Biochemist: Our starting design is an antibody Fv against a response regulatory domain-containing protein from Alphaproteobacteria.

The Fv: VH: QVQLVQSGAEVKKPGASVKVSCKGSGYTFTNYYIHWVRQAPGQRLEWIGEINPGKIVTKYNQKFKGRVTLTVDISASTAYMELSSLRSEDTAVYYCARSQLGFPPRFDIWGQGTLVTVSS VL: DVVMTQSPLSLPVTPGEPASISCRSSQSSLKEVLEFILNWYLQKPGQSPQLLIYGASNRFSGVPDRFSGSGSGTDFTLKISRVEAEDVGVYYCMQGLLLPLTFGQGTKVEIK

The target: MAPAIPDGSCPADVLVVEDDPIIAIDFEDRLLGFGVAQVRTAGSVTQALDAIEKRAPDFALLDVELIREKSFAIAERLVALNIPFVFVTGYGAETGIPPEFAARPRLQKPCSSEALEAVLRAHRA

Here is the predicted structure of the unmutated complex.
């Protein structure tokens, strides 16, 4: 039997969608430090959708702004699969979020490790 | 119409067990967690635990760990809460409530409540 | 466990007047995110709780616009702009972030 994630703990498999590789590595390091078992990263909508199709993650961090595209197609897919996620935004990027995602939690970059951990533990598989 | 309908009131003696049912209708049962919350007379609402009916994953309030078991019957769209080793302080109304998978918990639909009375 | 503290615990009101209920979290670590997971419920006499506000400020479907929520960080407020007789009951805030999920003590609103 695989080890269980403790109650109120982090998801086992987290997908980080972030086009800046330095920021993606920072998120990965923090997530692993919280006890996430596996972190996968994707830098584009296409890469993220491929990763989701290969194996659905337990949770996702979605940067709203990617290179020349927005991450909302990824969000739509995650909603369809009932996979929890949170948006991460750069300064001033919140105004473009569609109404169907307005109540979805979001973190402004840079975010504290405390806030990131709290969001992870709020979303359950 | 979306609803959660719970089993009827129970009277139990200390040391017994109780199993309360919660039947969902009007929605896709596996798209929502089922949570259990209780309210003793004159007390605040107290969260007991949750179950993801599609994955059969449970989380419990540590206060009840070892005494509470949450289960589901997906084919009947019904969740169950079993509480064992009952004590007089377990006298309460027990509610089920749903929250949408993939969102922070918000209990948009509640069952009608089941009074469990534990008396010697 | 995260402690949610409501004030006041008892709130007698005159119909037609405003009412205000505060809710405060004991956990400062929730500052940045609590506004996305802070909910308000009303439990009318003899009834199950019903969702009023989710994510601190979003009215649930069918909730009258006299109800509004606000706040950030660890401090939140539910306001009723003009209290009606049907608004009597106990109001609870809830944090939906850290397990166990926790409710405030409740604020009993009643007509004086």
């Amino acid at each position: 039997m695989a080890p269980a994630i403790p109650d109120g703990s982090c998801p086992a498999d987290v997908l980080v969608v972030e086009d800046d590789p330095i920021i993606a590595i920072d998120f990965e390091d923090r997530l692993l430090g919280f006890g996430v078992a596996q972190v996968r990263t994707a830098g584009s909508v296409t890469q993220a959708l491929d990763a989701i199709e290969k194996r659905a993650p337990d949770f996702a961090l979605l940067d709203v702004e990617l290179i020349r595209e927005k991450s909302f197609a990824i969000a739509e897919r995650l909603v369809a699969l009932n996979i929890p996620f949170v948006f991460v935004t750069g300064y001033g990027a919140e105004t473009g979020i569609p109404p169907e995602f307005a109540a979805r939690p979001r973190l402004q970059k840079p975010c504290s490790s405390e806030a990131l951990e709290a969001v992870l533990r709020a979303h359950r598989a | 119409q979306v609803q959660l309908v719970q089993s009827g009131a129970e009277v139990k003696k200390p040391g017994a067990s109780v199993k309360v049912s919660c039947k969902g209708s009007g929605y896709t049962f596996t798209n929502y967690y089922i949570h259990w919350v209780r309210q003793a007379p004159g007390q605040r609402l107290e969260w007991i635990g949750e179950i993801n009916p599609g994955k059969i994953v449970t989380k419990y309030n540590q206060k009840f760990k070892g005494r509470v078991t949450l289960t589901v019957d997906i084919s009947a769209s019904t969740a169950y809460m079993e509480l064992s080793s009952l004590r007089s302080e377990d006298t309460a109304v027990y509610y089920c409530a749903r929250s949408q998978l993939g969102f922070p918990p918000r209990f948009d639909i509640w069952g009608q409540g089941t009074l469990v009375t534990v008396s010697s | 466990d995260v402690v949610m503290t409501q004030s006041p615990l008892s709130l007698p009101v005159t119909p037609g007047e405003p009412a205000s209920i505060s809710c405060r979290s004991s956990q400062s670590s929730l500052k940045e995110v609590l506004e996305f997971i802070l909910n308000w419920y009303l439990q009318k006499p003899g009834q199950s709780p019903q969702l009023l506000i989710y994510g601190a400020s979003n009215r649930f479907s069918g909730v009258p616009d006299r109800f509004s929520g606000s706040g950030s960080g660890t401090d939140f407020t539910l306001k009723i702009s003009r209290v009606e007789a049907e608004d009597v009951g106990v109001y609870y805030c809830m944090q939906g972030l850290l397990l166990p999920l926790t409710f405030g003590q409740g604020t009993k609103v009643e007509i004086k």

How does the binder sit?

Structural biologist: All structures and binding effects here are predictions; none of these binders has been made or assayed. H: and L: mark the binder's heavy and light chains, target residues have no prefix, and numbering is sequential along each chain.

H:Glu50 forms a salt bridge with Arg124, H:Tyr33 hydrogen-bonds to the nearby backbone, and CDR-H3 lies against Asn82, Arg104, Pro105 and His123. The light chain covers Pro105 through Leu107 and the helical face from Glu114 to Ala122.

Biochemist: Say we swap H:Tyr33 to Trp, L:Ser28 to Asp and L:Phe36 to Met. Gain, loss, or no real change in binding?

Structural biologist: H:Tyr33 bonds to the backbone of Arg124 and Ala125, L:Phe36 rests against Pro105 and Arg106, and L:Ser28 has no stable partner. A predicted loss. The candidate has no reliable pose, and no single swap can be blamed.

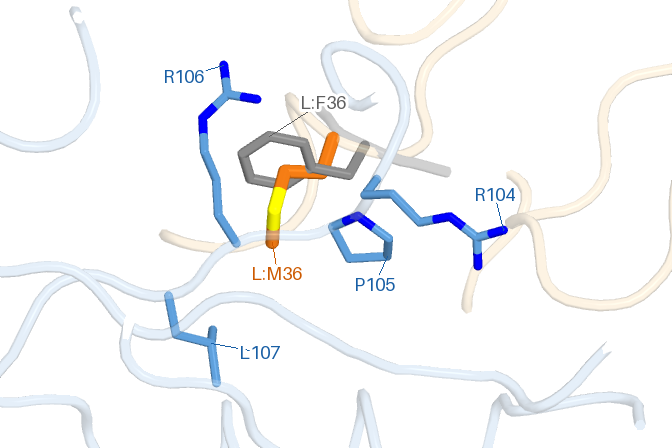
L:Phe36 to Met near Pro105 and Arg106, with the old side chain gray, the new one orange and target residues blue. These views use one predicted model apiece and draw its polar contacts as dashes; the text follows the consensus of the predictions, so the two can differ.

Biochemist: Evaluate the effect of L:Gly96 to Asp on affinity.

Structural biologist: This CDR-L3 glycine grazes Ala122 and Arg124. Predicted affinity decreases. The placement is uncertain, but there may be little room for a charged side chain.

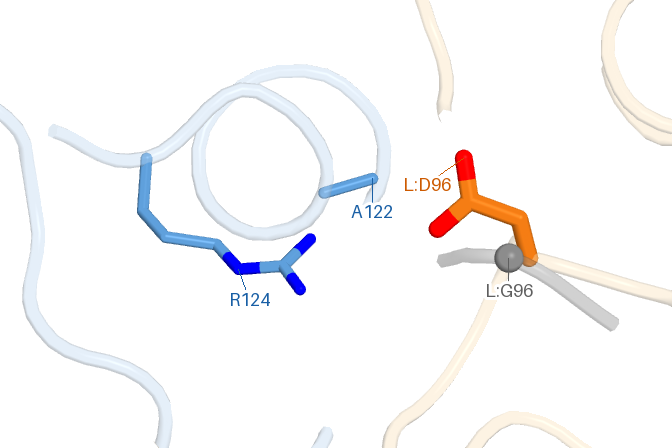
L:Gly96 to Asp beside Ala122 and Arg124.

Biochemist: Would you expect H:Lys59 to Thr, H:Phe103 to Met and L:Leu99 to Tyr to help engagement?

Structural biologist: H:Lys59 brushes Gly8 and Arg124, H:Phe103 leans on Arg104, and L:Leu99 on Arg124. No, they are expected to hinder it greatly. No dependable pose emerges; crowding of Arg124 by tyrosine is one possibility.

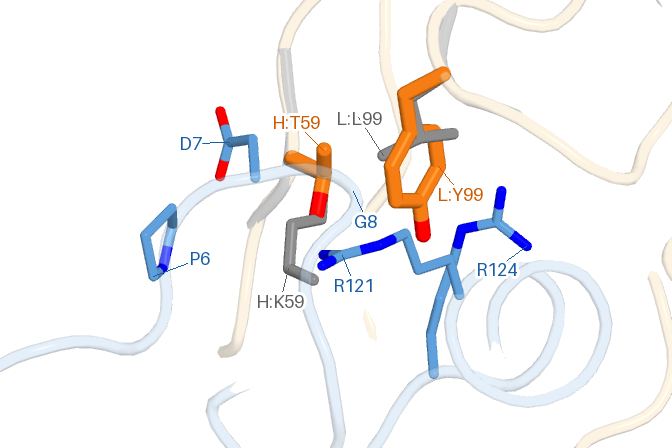
L:Leu99 to Tyr and H:Lys59 to Thr, overlaid on the earlier pose near Gly8 and Arg124.

Biochemist: Does L:Leu101 to Lys outperform the starting design?

Structural biologist: That CDR-L3 leucine just reaches Arg124. No, it is predicted to underperform badly. Its contacts are unresolved, though a positive charge near arginine could be repulsive.

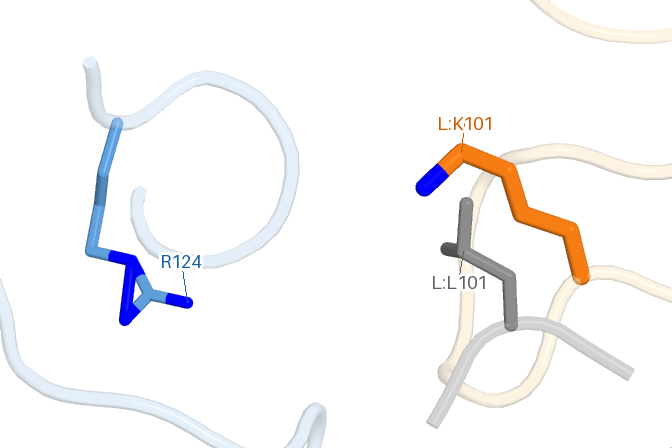
L:Leu101 to Lys beside Arg124.

Biochemist: Would a candidate with H:Glu50 to Asp, L:Leu97 to Trp and L:Leu98 to Glu outcompete the start?

Structural biologist: H:Glu50 pairs with Arg124, L:Leu97 covers Ala118 and Ala122, and L:Leu98 makes no lasting contact. No, it would plausibly lose, by a wide predicted margin. Without a trustworthy pose, I can only suggest that aspartate falls short or tryptophan crowds the helix.

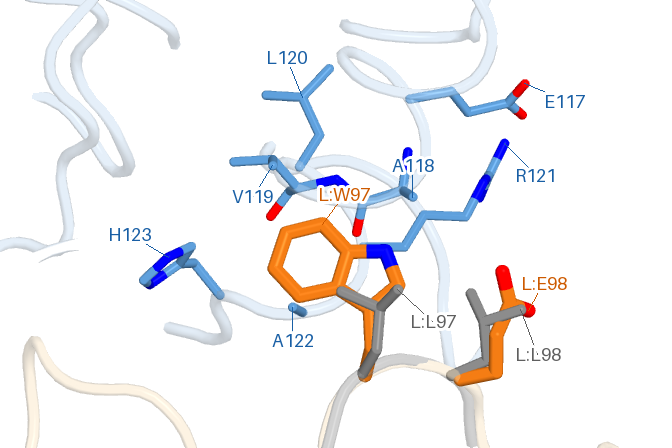
L:Leu97 to Trp and L:Leu98 to Glu, overlaid on the earlier pose near Ala118, Arg121 and Ala122.

Biochemist: Suppose we introduce H:Lys55 to Arg, L:Phe36 to Ser and L:Leu97 to Ile. Gain, loss, or no change?

Structural biologist: H:Lys55 touches Ala125, L:Phe36 covers Pro105 and Arg106, and L:Leu97 meets Ala118 and Ala122. A computed loss, with no settled pose. Serine may give up the ring's packing, but its effect isn't isolated.

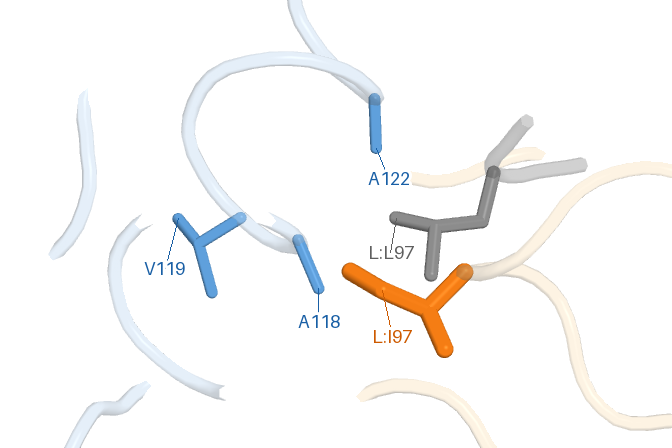
L:Leu97 to Ile near Ala118, Val119 and Ala122.

Biochemist: How does L:Asn58 to Phe affect affinity?

Structural biologist: This CDR-L2 asparagine only skims Ala103. Predicted affinity increases greatly, making this the best design so far. The ring lies against Ala102 and Ala103, probably burying nonpolar surface that suits an amide poorly. The swap carries forward, although H:Tyr33 and H:Asn52 lose contacts with Ala125.

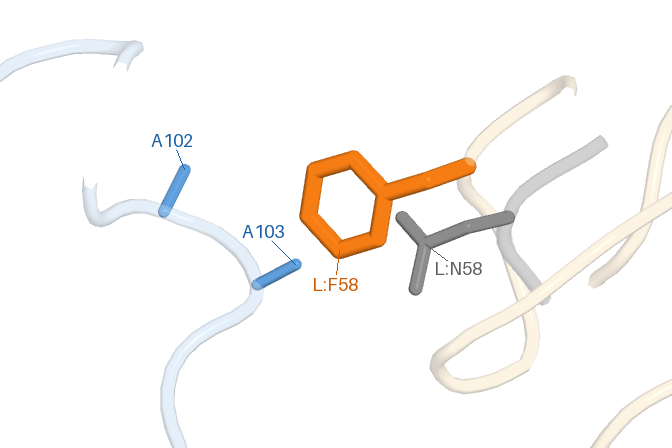
L:Asn58 to Phe beside Ala102 and Ala103.

Biochemist: On that background, should H:Tyr33 to Gln, L:Phe36 to Gln and L:Leu99 to Ile help?

Structural biologist: Here H:Tyr33 bonds to Arg124's backbone, L:Phe36 covers Pro105 and Arg106, and L:Leu99 touches Pro6. No, the prediction is that they hinder engagement. H:Gln33 meets Arg124 without that bond, L:Gln36 keeps Pro105 and bonds to Arg106's backbone, and L:Ile99 makes only glancing contacts. L:Val33 also loses Leu107. New heavy-chain packing against Arg124 apparently cannot compensate.

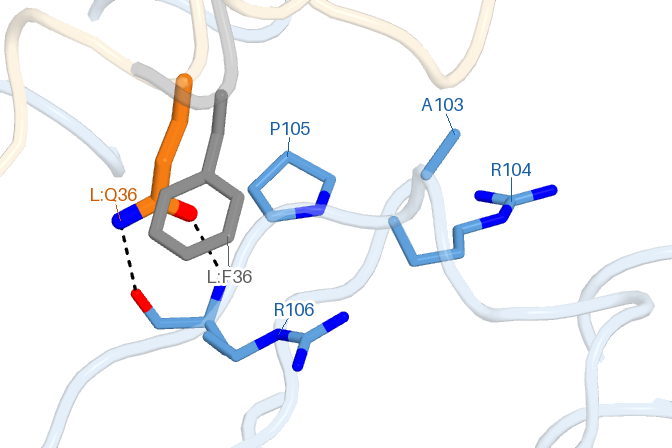
L:Phe36 to Gln near Pro105 and Arg106.

Biochemist: Does combining H:Pro104 to Gln, L:Glu32 to Ser and L:Phe36 to Glu outperform the best design so far?

Structural biologist: H:Pro104 sits against Pro105 and His123, L:Glu32 against Ala115, and L:Phe36 against Pro105 and Arg106. No, it underperforms severely in the predictions, with no convincing placement. Making two of Pro105's nonpolar neighbours polar may be the cost.

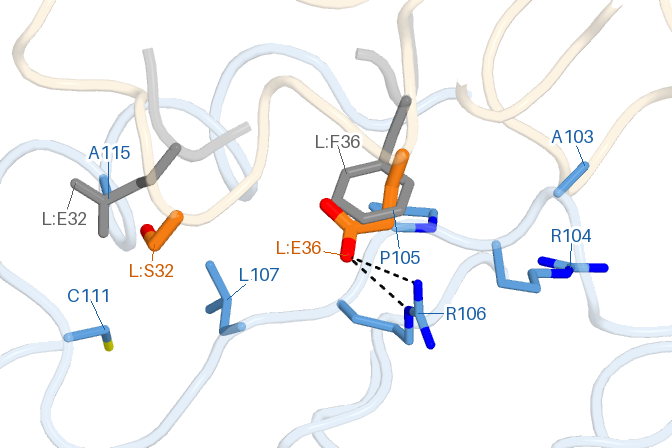
L:Phe36 to Glu and L:Glu32 to Ser near Pro105, Arg106 and Ala115.

Biochemist: Would L:Leu30 to Arg outcompete the best design so far?

Structural biologist: This CDR-L1 leucine lies on Glu114 and Ala118. No, it is expected to lose heavily. Arginine touches both but forms no salt bridge, and L:Ser29 loses its hydrogen bond to Glu114. The spot seems to prefer a compact hydrophobic group despite the nearby acid.

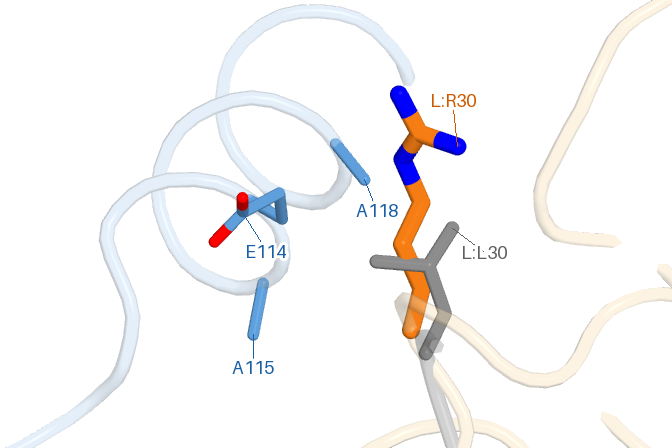
L:Leu30 to Arg beside Glu114 and Ala118.

Biochemist: Say we swap H:Leu101 to Gln. Gain, loss, or neither?

Structural biologist: That CDR-H3 leucine rests on Asn82. No real change is predicted, so leucine stays. Glutamine finds no steady partner, and hydrogen bonds from H:Asn31 to Asn82 and H:Tyr33 to Arg124 disappear. The contacts don't explain this tolerance.

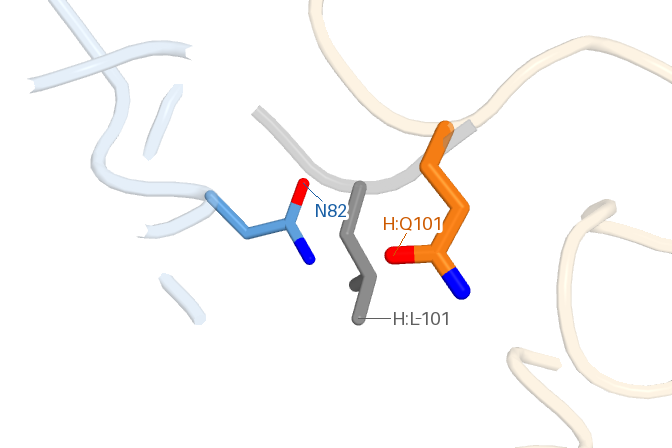
H:Leu101 to Gln beside Asn82.

Biochemist: Evaluate H:Tyr33 to Lys, H:Phe103 to Asp and L:Ser29 to Leu together.

Structural biologist: H:Tyr33 bonds to Arg124's backbone, H:Phe103 leans on Arg104, and L:Ser29 bonds to Glu114. Computed affinity decreases sharply, and the pose is uncertain. Lysine might repel Arg124, and leucine lacks serine's bonding hydroxyl.

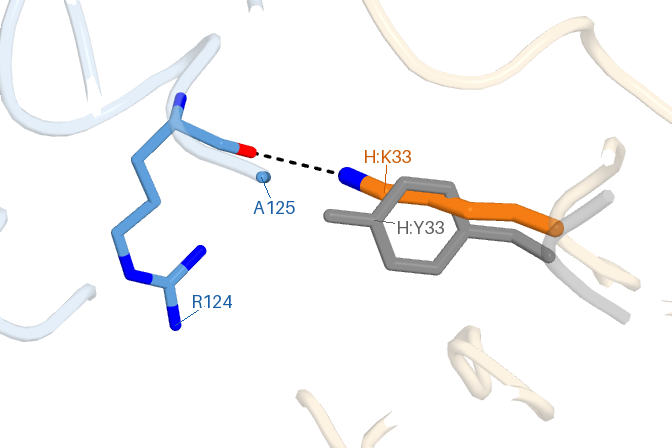
H:Tyr33 to Lys near Arg124 and Ala125.

Biochemist: Would you expect H:Pro53 to Thr, H:Gln100 to Lys and H:Phe103 to Glu to help?

Structural biologist: H:Pro53 has no regular partner, H:Gln100 grazes Asn82, and H:Phe103 meets Arg104. Yes, they are predicted to help, and all three carry forward. H:Glu103 forms a salt bridge with Arg104, H:Lys100 hydrogen-bonds to Asn82, and H:Thr53 makes no lasting contact. Charge pairing may contribute, though no swap is isolated. The earlier aspartate at H:103 has less reach and different accompanying swaps.

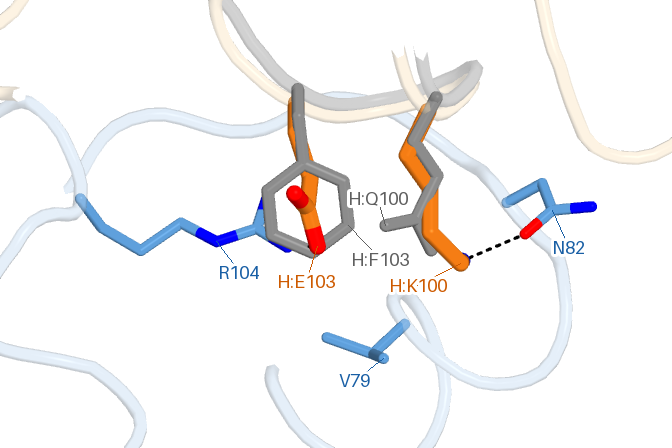
H:Phe103 to Glu and H:Gln100 to Lys near Arg104 and Asn82.

Biochemist: Does adding L:Ile37 to Tyr outperform that design?

Structural biologist: This CDR-L1 isoleucine has no consistent target contact. Yes, the candidate is predicted to outperform it, and the swap stays. Tyrosine reaches Pro105, Ala122 and His123, hydrogen-bonding to the histidine. Filling that space probably outweighs the Asn82 contacts lost by H:Lys100 and H:Leu101.

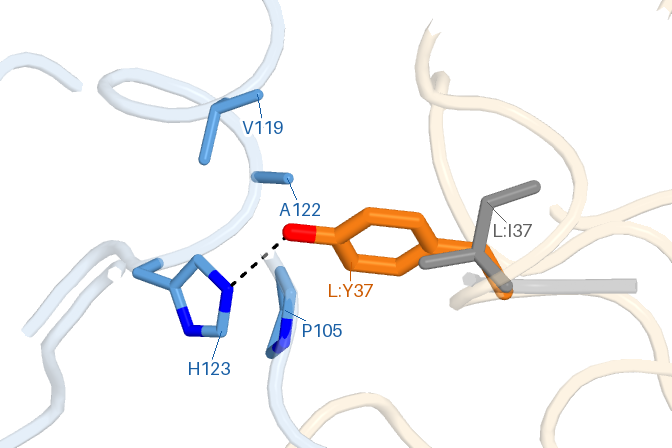
L:Ile37 to Tyr near Pro105, Ala122 and His123.

Biochemist: Would a candidate with L:Phe36 to Leu, L:Tyr37 to Leu and L:Phe58 to Met outcompete the best design so far?

Structural biologist: L:Phe36 covers Pro105 and Arg106, L:Tyr37 holds the contacts just described, and L:Phe58 covers Ala102 and Ala103. No, it is predicted to lose by a long way. L:Leu36 keeps both partners, but L:Leu37 disengages and L:Met58 merely brushes Ala102, suggesting those two rings matter more. H:Lys55 also loses a salt bridge with Asp58.

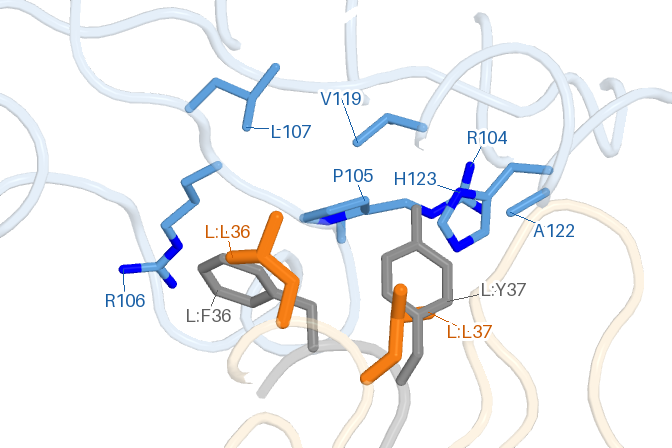
L:Phe36 to Leu and L:Tyr37 to Leu near Pro105, Arg106 and His123.

Biochemist: Which design comes out best overall?

Structural biologist: The one combining L:Asn58 to Phe, H:Pro53 to Thr, H:Gln100 to Lys, H:Phe103 to Glu and L:Ile37 to Tyr. Its predicted binding is far better than the start's, with a confidently modelled interface.

Its sequence: VH: QVQLVQSGAEVKKPGASVKVSCKGSGYTFTNYYIHWVRQAPGQRLEWIGEINTGKIVTKYNQKFKGRVTLTVDISASTAYMELSSLRSEDTAVYYCARSKLGEPPRFDIWGQGTLVTVSS VL: DVVMTQSPLSLPVTPGEPASISCRSSQSSLKEVLEFYLNWYLQKPGQSPQLLIYGASFRFSGVPDRFSGSGSGTDFTLKISRVEAEDVGVYYCMQGLLLPLTFGQGTKVEIK

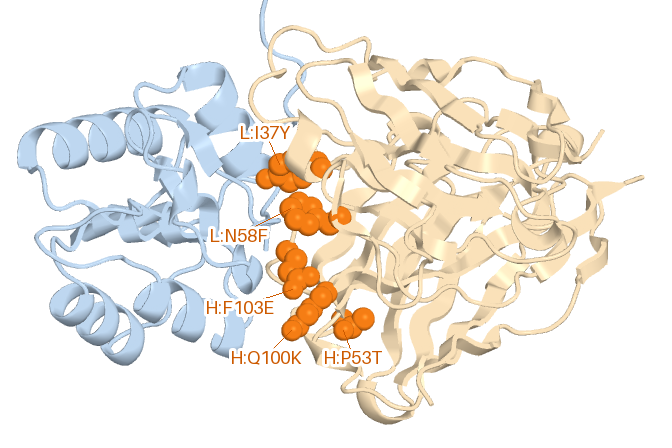
The whole final complex, with the target pale blue, the binder pale orange and side chains that differ from the start as orange spheres.

Biochemist: So what does this target want from a binder?

Structural biologist: The predictions favor aromatic rings on its nonpolar patches, most clearly L:Phe58 over Ala102 and Ala103, and L:Tyr37 against Pro105 and Ala122 with a hydrogen bond to His123. Single swaps also support keeping L:Leu30 on the helix, and tiny L:Gly96 and uncharged L:Leu101 near Arg124.

Combined swaps suggest, less firmly, glutamates at H:50 and H:103 to pair with Arg124 and Arg104, H:Tyr33 to bond to the terminal backbone, and L:Phe36 and H:Pro104 around Pro105. H:Leu101 looks more forgiving. The predictions disfavor positive charge at L:30 or L:101, aspartate at L:96, and replacing the light chain's contacting rings together with non-aromatic side chains.